Biochemist: How does a small helical protein hold a surface that mixes greasy side chains with so much charge? The site on YaeH, a UPF0325 protein from Shigella dysenteriae serotype 1, has phenylalanines in a loop, beside strands and a helix rich in lysine and arginine.

The target is: MYDNLKSLGITNPEEIDRYSLRQEANNDILKIYFQKDKGEFFAKSVKFKYPRQRKTVVADGVGQGYKEVQEISPNLRYIIDELDQICQRDRSEVDLKRKILDDLRHLESVVTNKISEIEADLEKLTRK

The starting 64-residue minibinder is: MSPEERERRRREGLAAIDFVLRVVKNPEDLSILADVFQREFADDDELEEEIIEAFYAGYAEANQ

A model of the two together, with the target as the first chain:
């Protein structure tokens, strides 16, 4: 089970928390984040680089012309499918927006608490 | 991303970490902010690693 992830050297696929996928130049960069260890503030991660497949296609128009297009590596597609199963994520845009909003709400709470502390400290200084 | 923009993000991120570690003491709040930092810099591996290292170094200094 999870044979494509195992081929990457990942022996603990059930401990995967999330992943990110981005494009840099002609490469797709996959970064896999594991669940945080006890007492750690940051998730550990591993990175994989997948060159995009180059494909020459005929451009429209009289005279000639070819253009190069880039396609995602097939191996990466299989790995993403396995990651989606592990993360138990519906890839719907709504679920991603909800996660982002939850993170923002948590950040708002931290900022609000700190503002209240600063206001209390300032009140002490101005009353003296 | 231009080199100038990357350097600005780096400076602002490091300054934000320094500010956060001076003013936020609750470990649970720090864990939430660490998640925000890690996600914010996930598009640049070297920056993400630098941010993580700075956070832990500052945390260790504050708690000695």
């Amino acid at each position: 089970m999870y044979d494509n992830l195992k081929s990457l050297g990942i022996t603990n696929p059930e401990e995967i928390d999330r992943y990110s996928l981005r494009q840099e130049a002609n490469n797709d960069i996959l970064k896999i984040y594991f669940q945080k260890d006890k007492g750690e503030f940051f998730a550990k991660s591993v990175k994989f680089k997948y060159p995009r497949q180059r494909k020459t296609v005929v451009a429209d128009g009289v005279g000639q012309g070819y253009k190069e297009v880039q396609e995602i590596s097939p191996n990466l597609r299989y790995i993403i499918d396995e990651l989606d199963q592990i993360c138990q994520r519906d890839r719907s845009e709504v679920d991603l927006k909800r996660k982002i909003l939850d993170d923002l709400r948590h950040l708002e709470s931290v900022v609000t608490n700190k503002i209240s502390e600063i206001e209390a400290d300032l009140e002490k200084l101005t009353r003296k | 991303m231009s080199p100038e923009e990357r350097e600005r993000r780096r400076r602002e991120g490091l300054a934000a970490i320094d500010f956060v570690l001076r003013v936020v003491k609750n470990p649970e709040d720090l864990s939430i902010l660490a998640d925000v930092f890690q996600r914010e810099f996930a598009d640049d591996d070297e920056l993400e690693e630098e941010i993580i290292e700075a956070f832990y170094a500052g945390y260790a200094e504050a708690n000695q």

Structural biologist: Every structure and binding outcome here is computed, not measured. Initially, binder helices 2 and 3 surround target F41 and F42, while acidic binder residues meet the target's basic strands.

Biochemist: Taking that as the incumbent, is D45->S/F55->Q a stronger binder?

Structural biologist: No, it is predicted to be far weaker. Binder D45 pairs with target R22, K31 and K47, and binder F55 lies against target F41 and F42. The design removes both charge and aromatic surface, but has no reliable pose to show which matters.

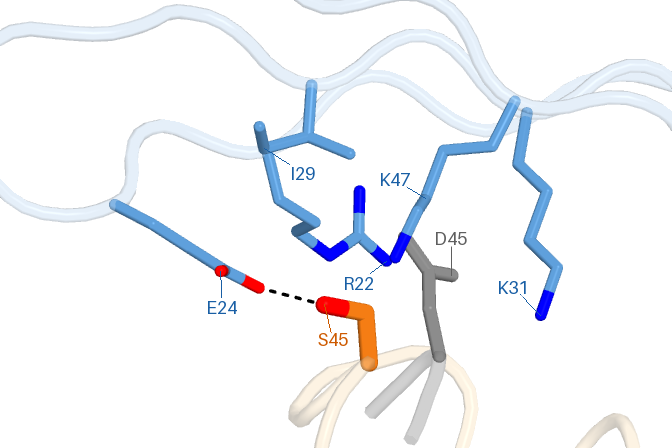
D45->S near target R22, K31 and K47, with the old side chain gray, the new one orange and target residues blue. Only one of the repeated predictions is pictured each time, with dashes for its possible hydrogen bonds; the description keeps to bonds found in a majority of the models.

Biochemist: Does binding go down with P27->V/I32->H?

Structural biologist: No, it stays about level in the prediction. In helix 2, valine rests on target F41, which proline only grazes, and histidine takes over isoleucine's contact with target H106. The incumbent stays.

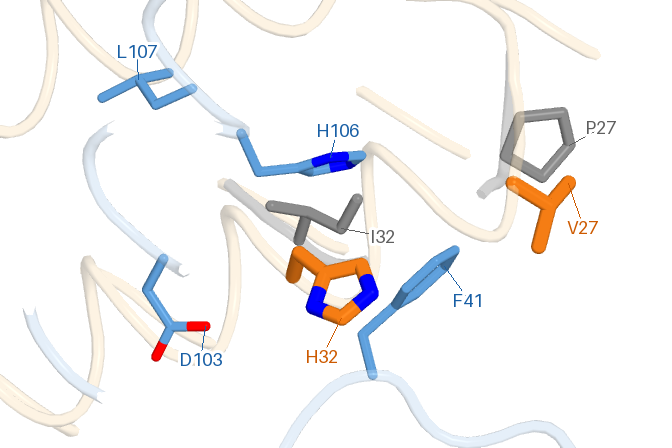
P27->V/I32->H near target F41 and H106.

Biochemist: Up, down or flat for V23->G/I52->A?

Structural biologist: Flat, as modelled. Glycine loses helix 1's contacts with target K114, alanine still reaches target F42, and binder E48 stops leaning on target Y33. Neither original side chain seems essential.

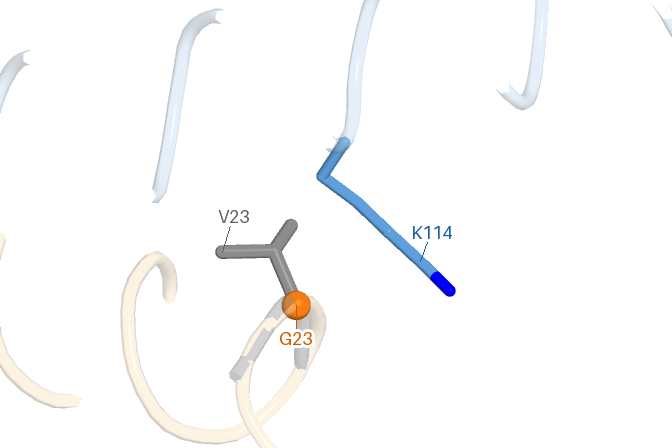
V23->G near target K114, with the old binder laid onto the new pose.

Biochemist: Does R39->Y/A42->E hurt or help?

Structural biologist: It helps predicted binding and becomes the incumbent. Binder R39 pairs with target D103 but sits near the like charges of target R18 and K99. Tyrosine lies against target R18 and K97, hydrogen-bonding to the latter. In the binder's loop, glutamate replaces a scarcely engaged alanine and forms a salt bridge to target R18. The pose shifts, and binder I32 leaves target H106. Better charge matching is plausible, though neither change is isolated.

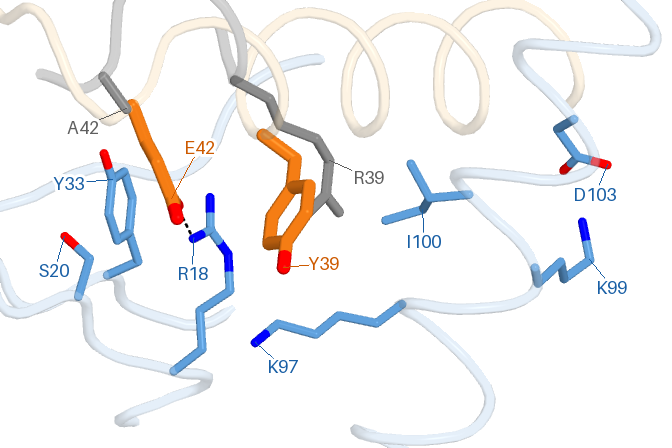
R39->Y/A42->E near target R18, K97, K99 and D103.

Biochemist: Is F19->I/I52->F stronger than this incumbent?

Structural biologist: No, weaker by prediction. Isoleucine loses the helix 1 phenylalanine's contact with target V111, while the new phenylalanine in helix 3 still meets target F42. Lost contact or added bulk could be responsible.

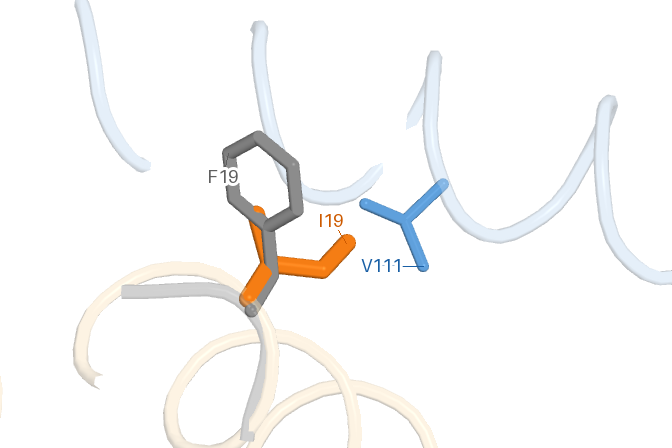
F19->I near target V111, with the old binder laid onto the new pose.

Biochemist: Does binding drop with F19->Y/F55->W?

Structural biologist: No, the computed binding holds about level. Tyrosine also loses target V111, so that contact looks dispensable, casting suspicion on the earlier I52->F. Tryptophan keeps the aromatic contact with target F41 and F42. Neither change is kept.

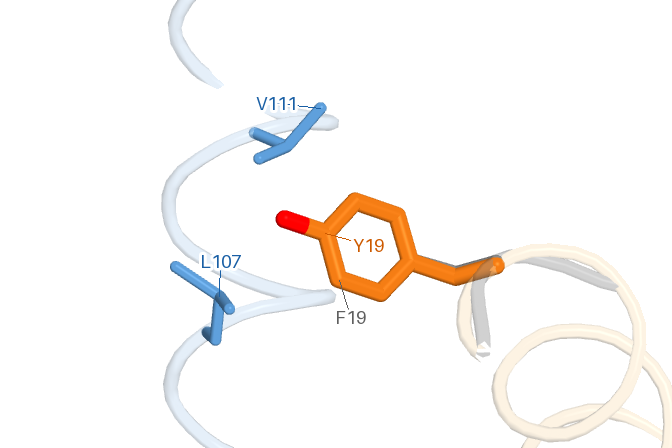
F19->Y near target L107 and V111, with the old binder laid onto the new pose.

Biochemist: Which way does Q38->Y/I52->H move binding?

Structural biologist: Far down, in the prediction. Binder Q38 nestles against target Y33, F42 and A43, hydrogen-bonding to the A43 backbone. Tyrosine keeps those neighbours and reaches target R18, but loses the bond. Histidine puts a polar ring against target F42. Either could be costly, despite new polar contacts elsewhere.

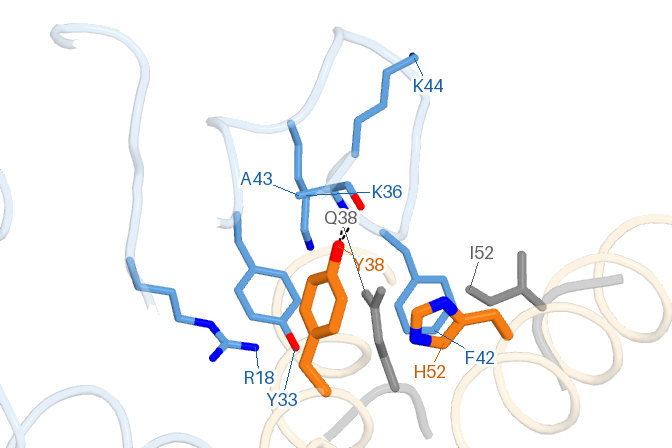
Q38->Y/I52->H near target R18, Y33, F42 and A43.

Biochemist: Does Y39->Q/F55->W help or hurt?

Structural biologist: Neither, as computed. Glutamine keeps target R18 but lets go of K97, and tryptophan again covers the target's phenylalanines. The tyrosine's hydrogen bond therefore seems optional.

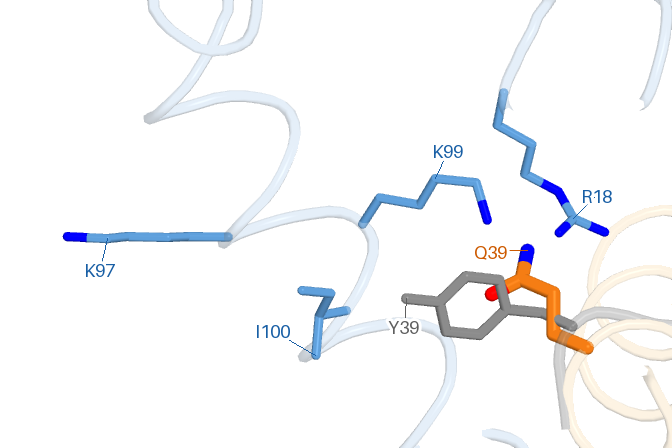
Y39->Q near target R18 and K97.

Biochemist: Is E42->Q/F55->W any stronger?

Structural biologist: No, the prediction is about equivalent. Glutamine trades the salt bridge with target R18 for a hydrogen bond and touches target S20 and Y33, while tryptophan sits as before. A neutral polar partner apparently serves here too.

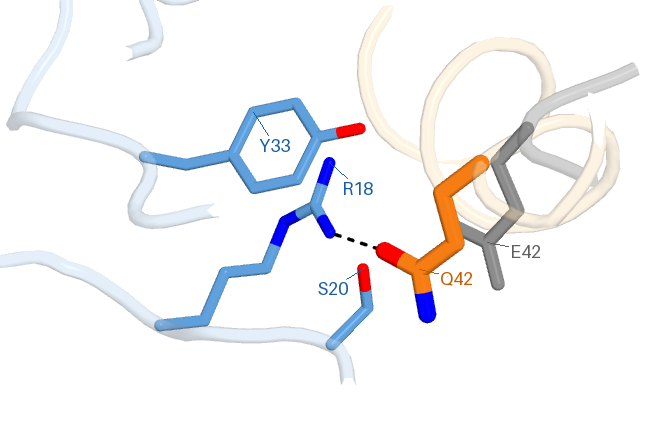
E42->Q near target R18, S20 and Y33.

Biochemist: Does binding fall after Q38->L/Y39->D?

Structural biologist: Yes, it is predicted to fall steeply, with no dependable pose. Leucine cannot make glutamine's hydrogen bond to target A43, and aspartate lacks tyrosine's broad surface for target R18 and K97. Their shares cannot be separated.

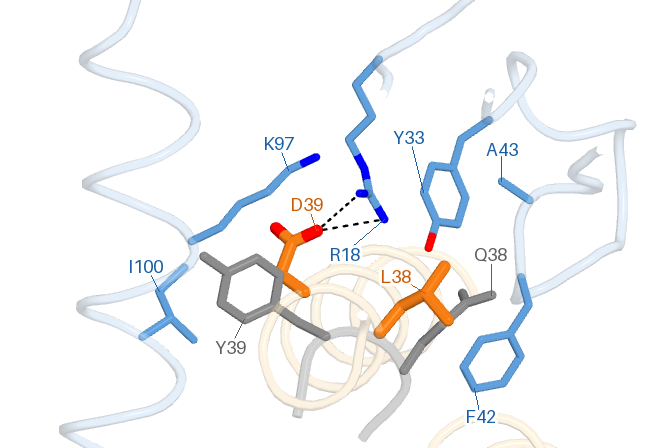
Q38->L/Y39->D near target R18, Y33, A43 and K97.

Biochemist: Up, down or flat with E42->Q/E48->D?

Structural biologist: Sharply down, as modelled. Glutamine hydrogen-bonds to target R18, Y33 and R22. In helix 3, aspartate keeps glutamate's salt bridge to target K31 but loses both the hydrogen bond and the packing with target Y33. Since E42->Q is tolerated alongside F55->W, the shorter acid is the likelier cause.

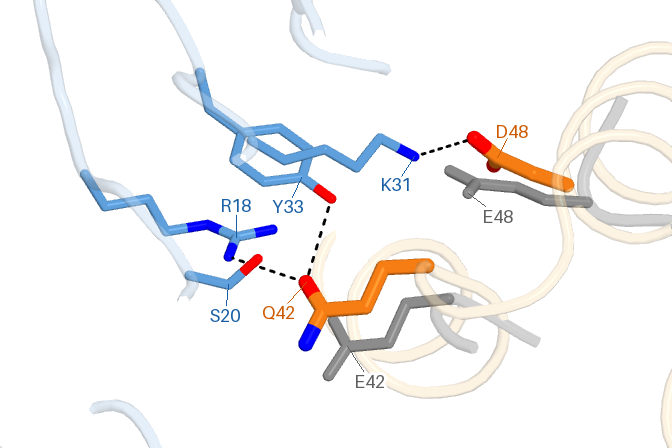
E42->Q/E48->D near target R18, K31 and Y33.

Biochemist: Is F19->L/Y39->H a help or a hindrance?

Structural biologist: Neither, by prediction. Leucine meets target L107 instead of V111, and histidine retains target R18 without K97. Both positions appear accommodating, and the incumbent stands.

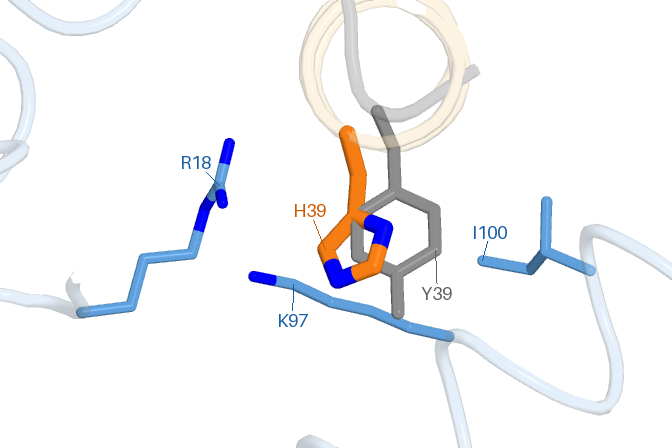
Y39->H near target R18 and K97.

Biochemist: Does E42->F/I52->M bind more strongly?

Structural biologist: No, much more weakly in the model. The new phenylalanine gives up target R18 to lie across target S20, R22, I29 and K31, while methionine stays on target F42. Binder D35 picks up target R18, but binder E48 loses its hydrogen bond to target Y33. The ring may disturb this polar network, though methionine could contribute.

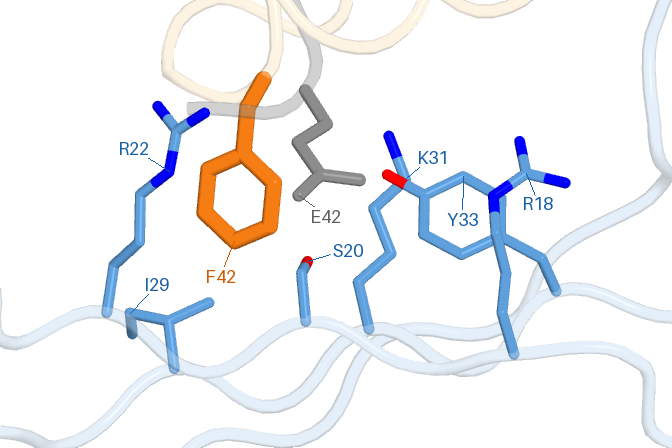
E42->F near target R18, S20, R22, I29 and K31.

Biochemist: Does Q38->N/I52->D lower binding?

Structural biologist: Yes, the predicted loss is large, and no trustworthy pose emerges. Asparagine may be too short to reach the target A43 backbone, and aspartate brings charge where isoleucine meets the nonpolar ring of target F42.

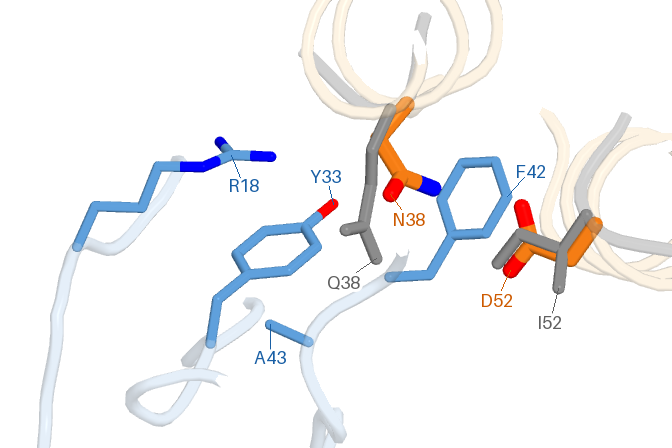
Q38->N/I52->D near target Y33, F42 and A43.

Biochemist: Up, down or flat for I32->N/E40->D?

Structural biologist: Up, by prediction, making this the incumbent. Neither old helix 2 residue has a lasting target contact. Now asparagine rests against target K97 and aspartate forms a salt bridge with target R105. Both plausibly suit this basic helix, and neither earns the credit alone.

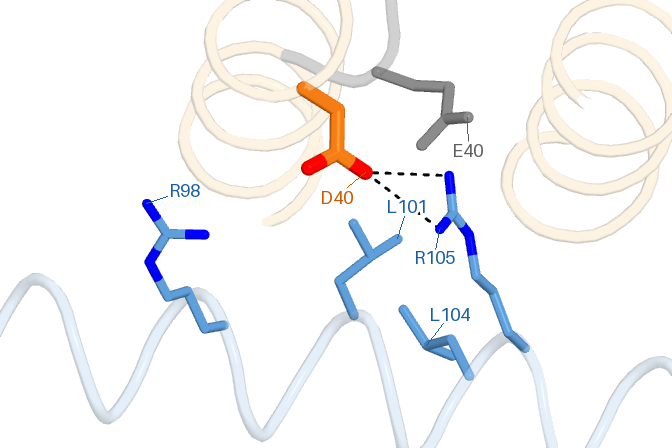
E40->D near target R98, L101 and R105.

Biochemist: Does D40->F/E48->Y hurt or help?

Structural biologist: It hurts predicted binding badly. Phenylalanine loses the salt bridge to target R105 and finds no replacement. Tyrosine abandons target K31 and Y33 for F42. The pose shifts, with binder D35 trading target K97 for K99 and binder V36 also leaving K97. Removing acids that face basic residues is a likely reason.

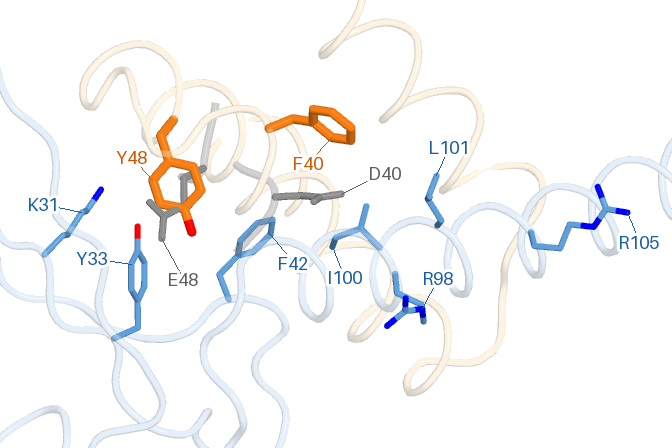
D40->F/E48->Y near target K31, Y33, F42 and R105.

Biochemist: Is A16->G/D45->Y stronger than the incumbent?

Structural biologist: Yes, it is predicted to be stronger and takes over. Glycine largely withdraws from target R105, which alanine touches. Tyrosine gives up the salt bridges to target R22, K31 and K47, instead hydrogen-bonding to target E24 and lying against I29 and K47. Binder F19 gains target L101, S31 bonds to the target E40 backbone, and binder E42 moves its backbone bond from target R22 to S20. The ring may fit well, or glycine may let helix 1 settle. Either way, binder position 45 need not be acidic, which points toward F55->Q in the first design.

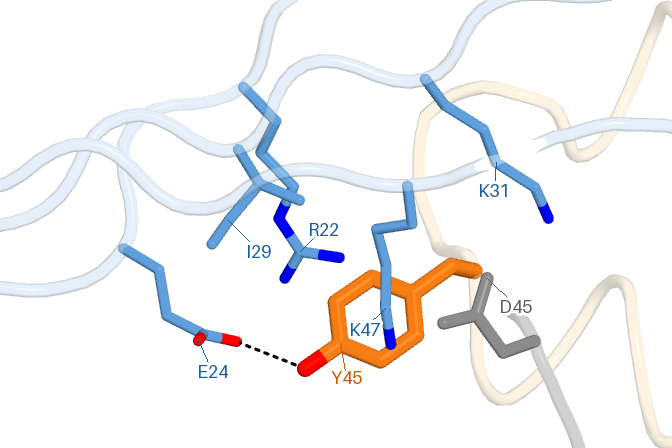
D45->Y near target R22, E24, I29, K31 and K47.

Biochemist: Does binding go down with F37->Q/D40->N?

Structural biologist: Yes, a long way in the prediction, leaving no credible pose. In the incumbent, binder F37 lies on target L101, and D40 now pairs with target R98. The amides remove nonpolar surface and charge together, and either loss could matter.

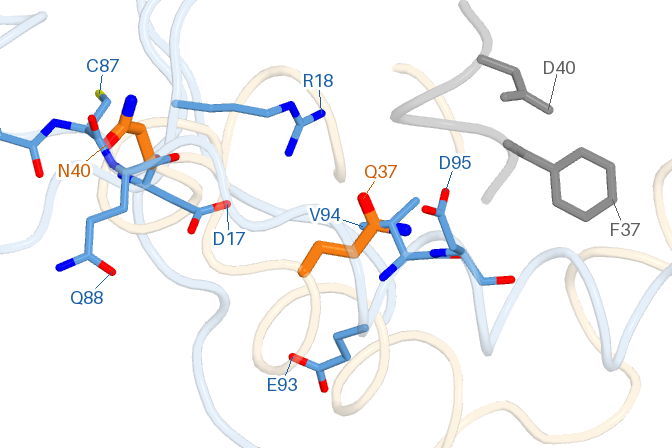
F37->Q/D40->N laid onto the earlier design's pose, with target R18, E93, V94 and D95 among the residues drawn.

Biochemist: Up, down or flat for P27->L/E48->W?

Structural biologist: Far down, as computed, with no settled pose. Binder P27 only brushes target F41 and tolerates valine, so suspicion falls on tryptophan, which cannot reproduce glutamate's pairing with target K31 and Y33.

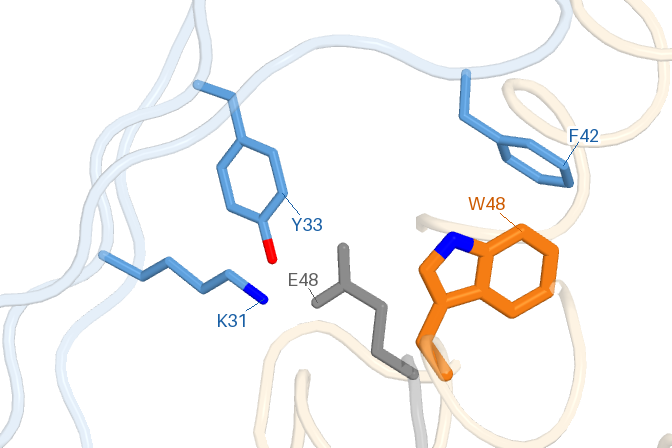
E48->W laid onto the earlier design's pose, near target K31, Y33 and F42.

Biochemist: Which design is best overall?

Structural biologist: The one carrying A16->G/I32->N/R39->Y/E40->D/A42->E/D45->Y. It is predicted to bind far better than the start, with a confidently modelled interface.

Its sequence is: MSPEERERRRREGLAGIDFVLRVVKNPEDLSNLADVFQYDFEDDYELEEEIIEAFYAGYAEANQ

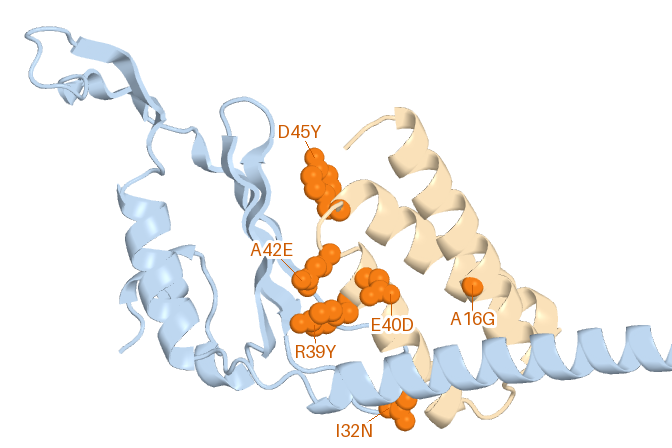
The final complex, with the target pale blue, the binder pale orange and side chains that differ from the start as orange spheres.

Biochemist: So what does this target want from a binder?

Structural biologist: The predictions favor a nonpolar cradle for target F41 and F42, built from binder L30, A34, I52, F55, Y56 and Y59. Position 55 accepts phenylalanine or tryptophan, and 52 isoleucine or alanine. Binder F19, L33, V36 and F37 cover the target helix around L101.

Around these patches, they favor well-placed polar groups: binder Q38 for the target A43 backbone, E48 for target K31 and Y33, D40 for target R98 or R105, and glutamate or glutamine at binder 42 for target R18. Tyrosine suits binder 45, and 39 accepts tyrosine, glutamine or histidine.

They argue against replacing binder Q38 or E48, even with shorter relatives, against removing the acid at 40, and against rings or charge at 52. Because the changes come in pairs, those assignments remain inferences.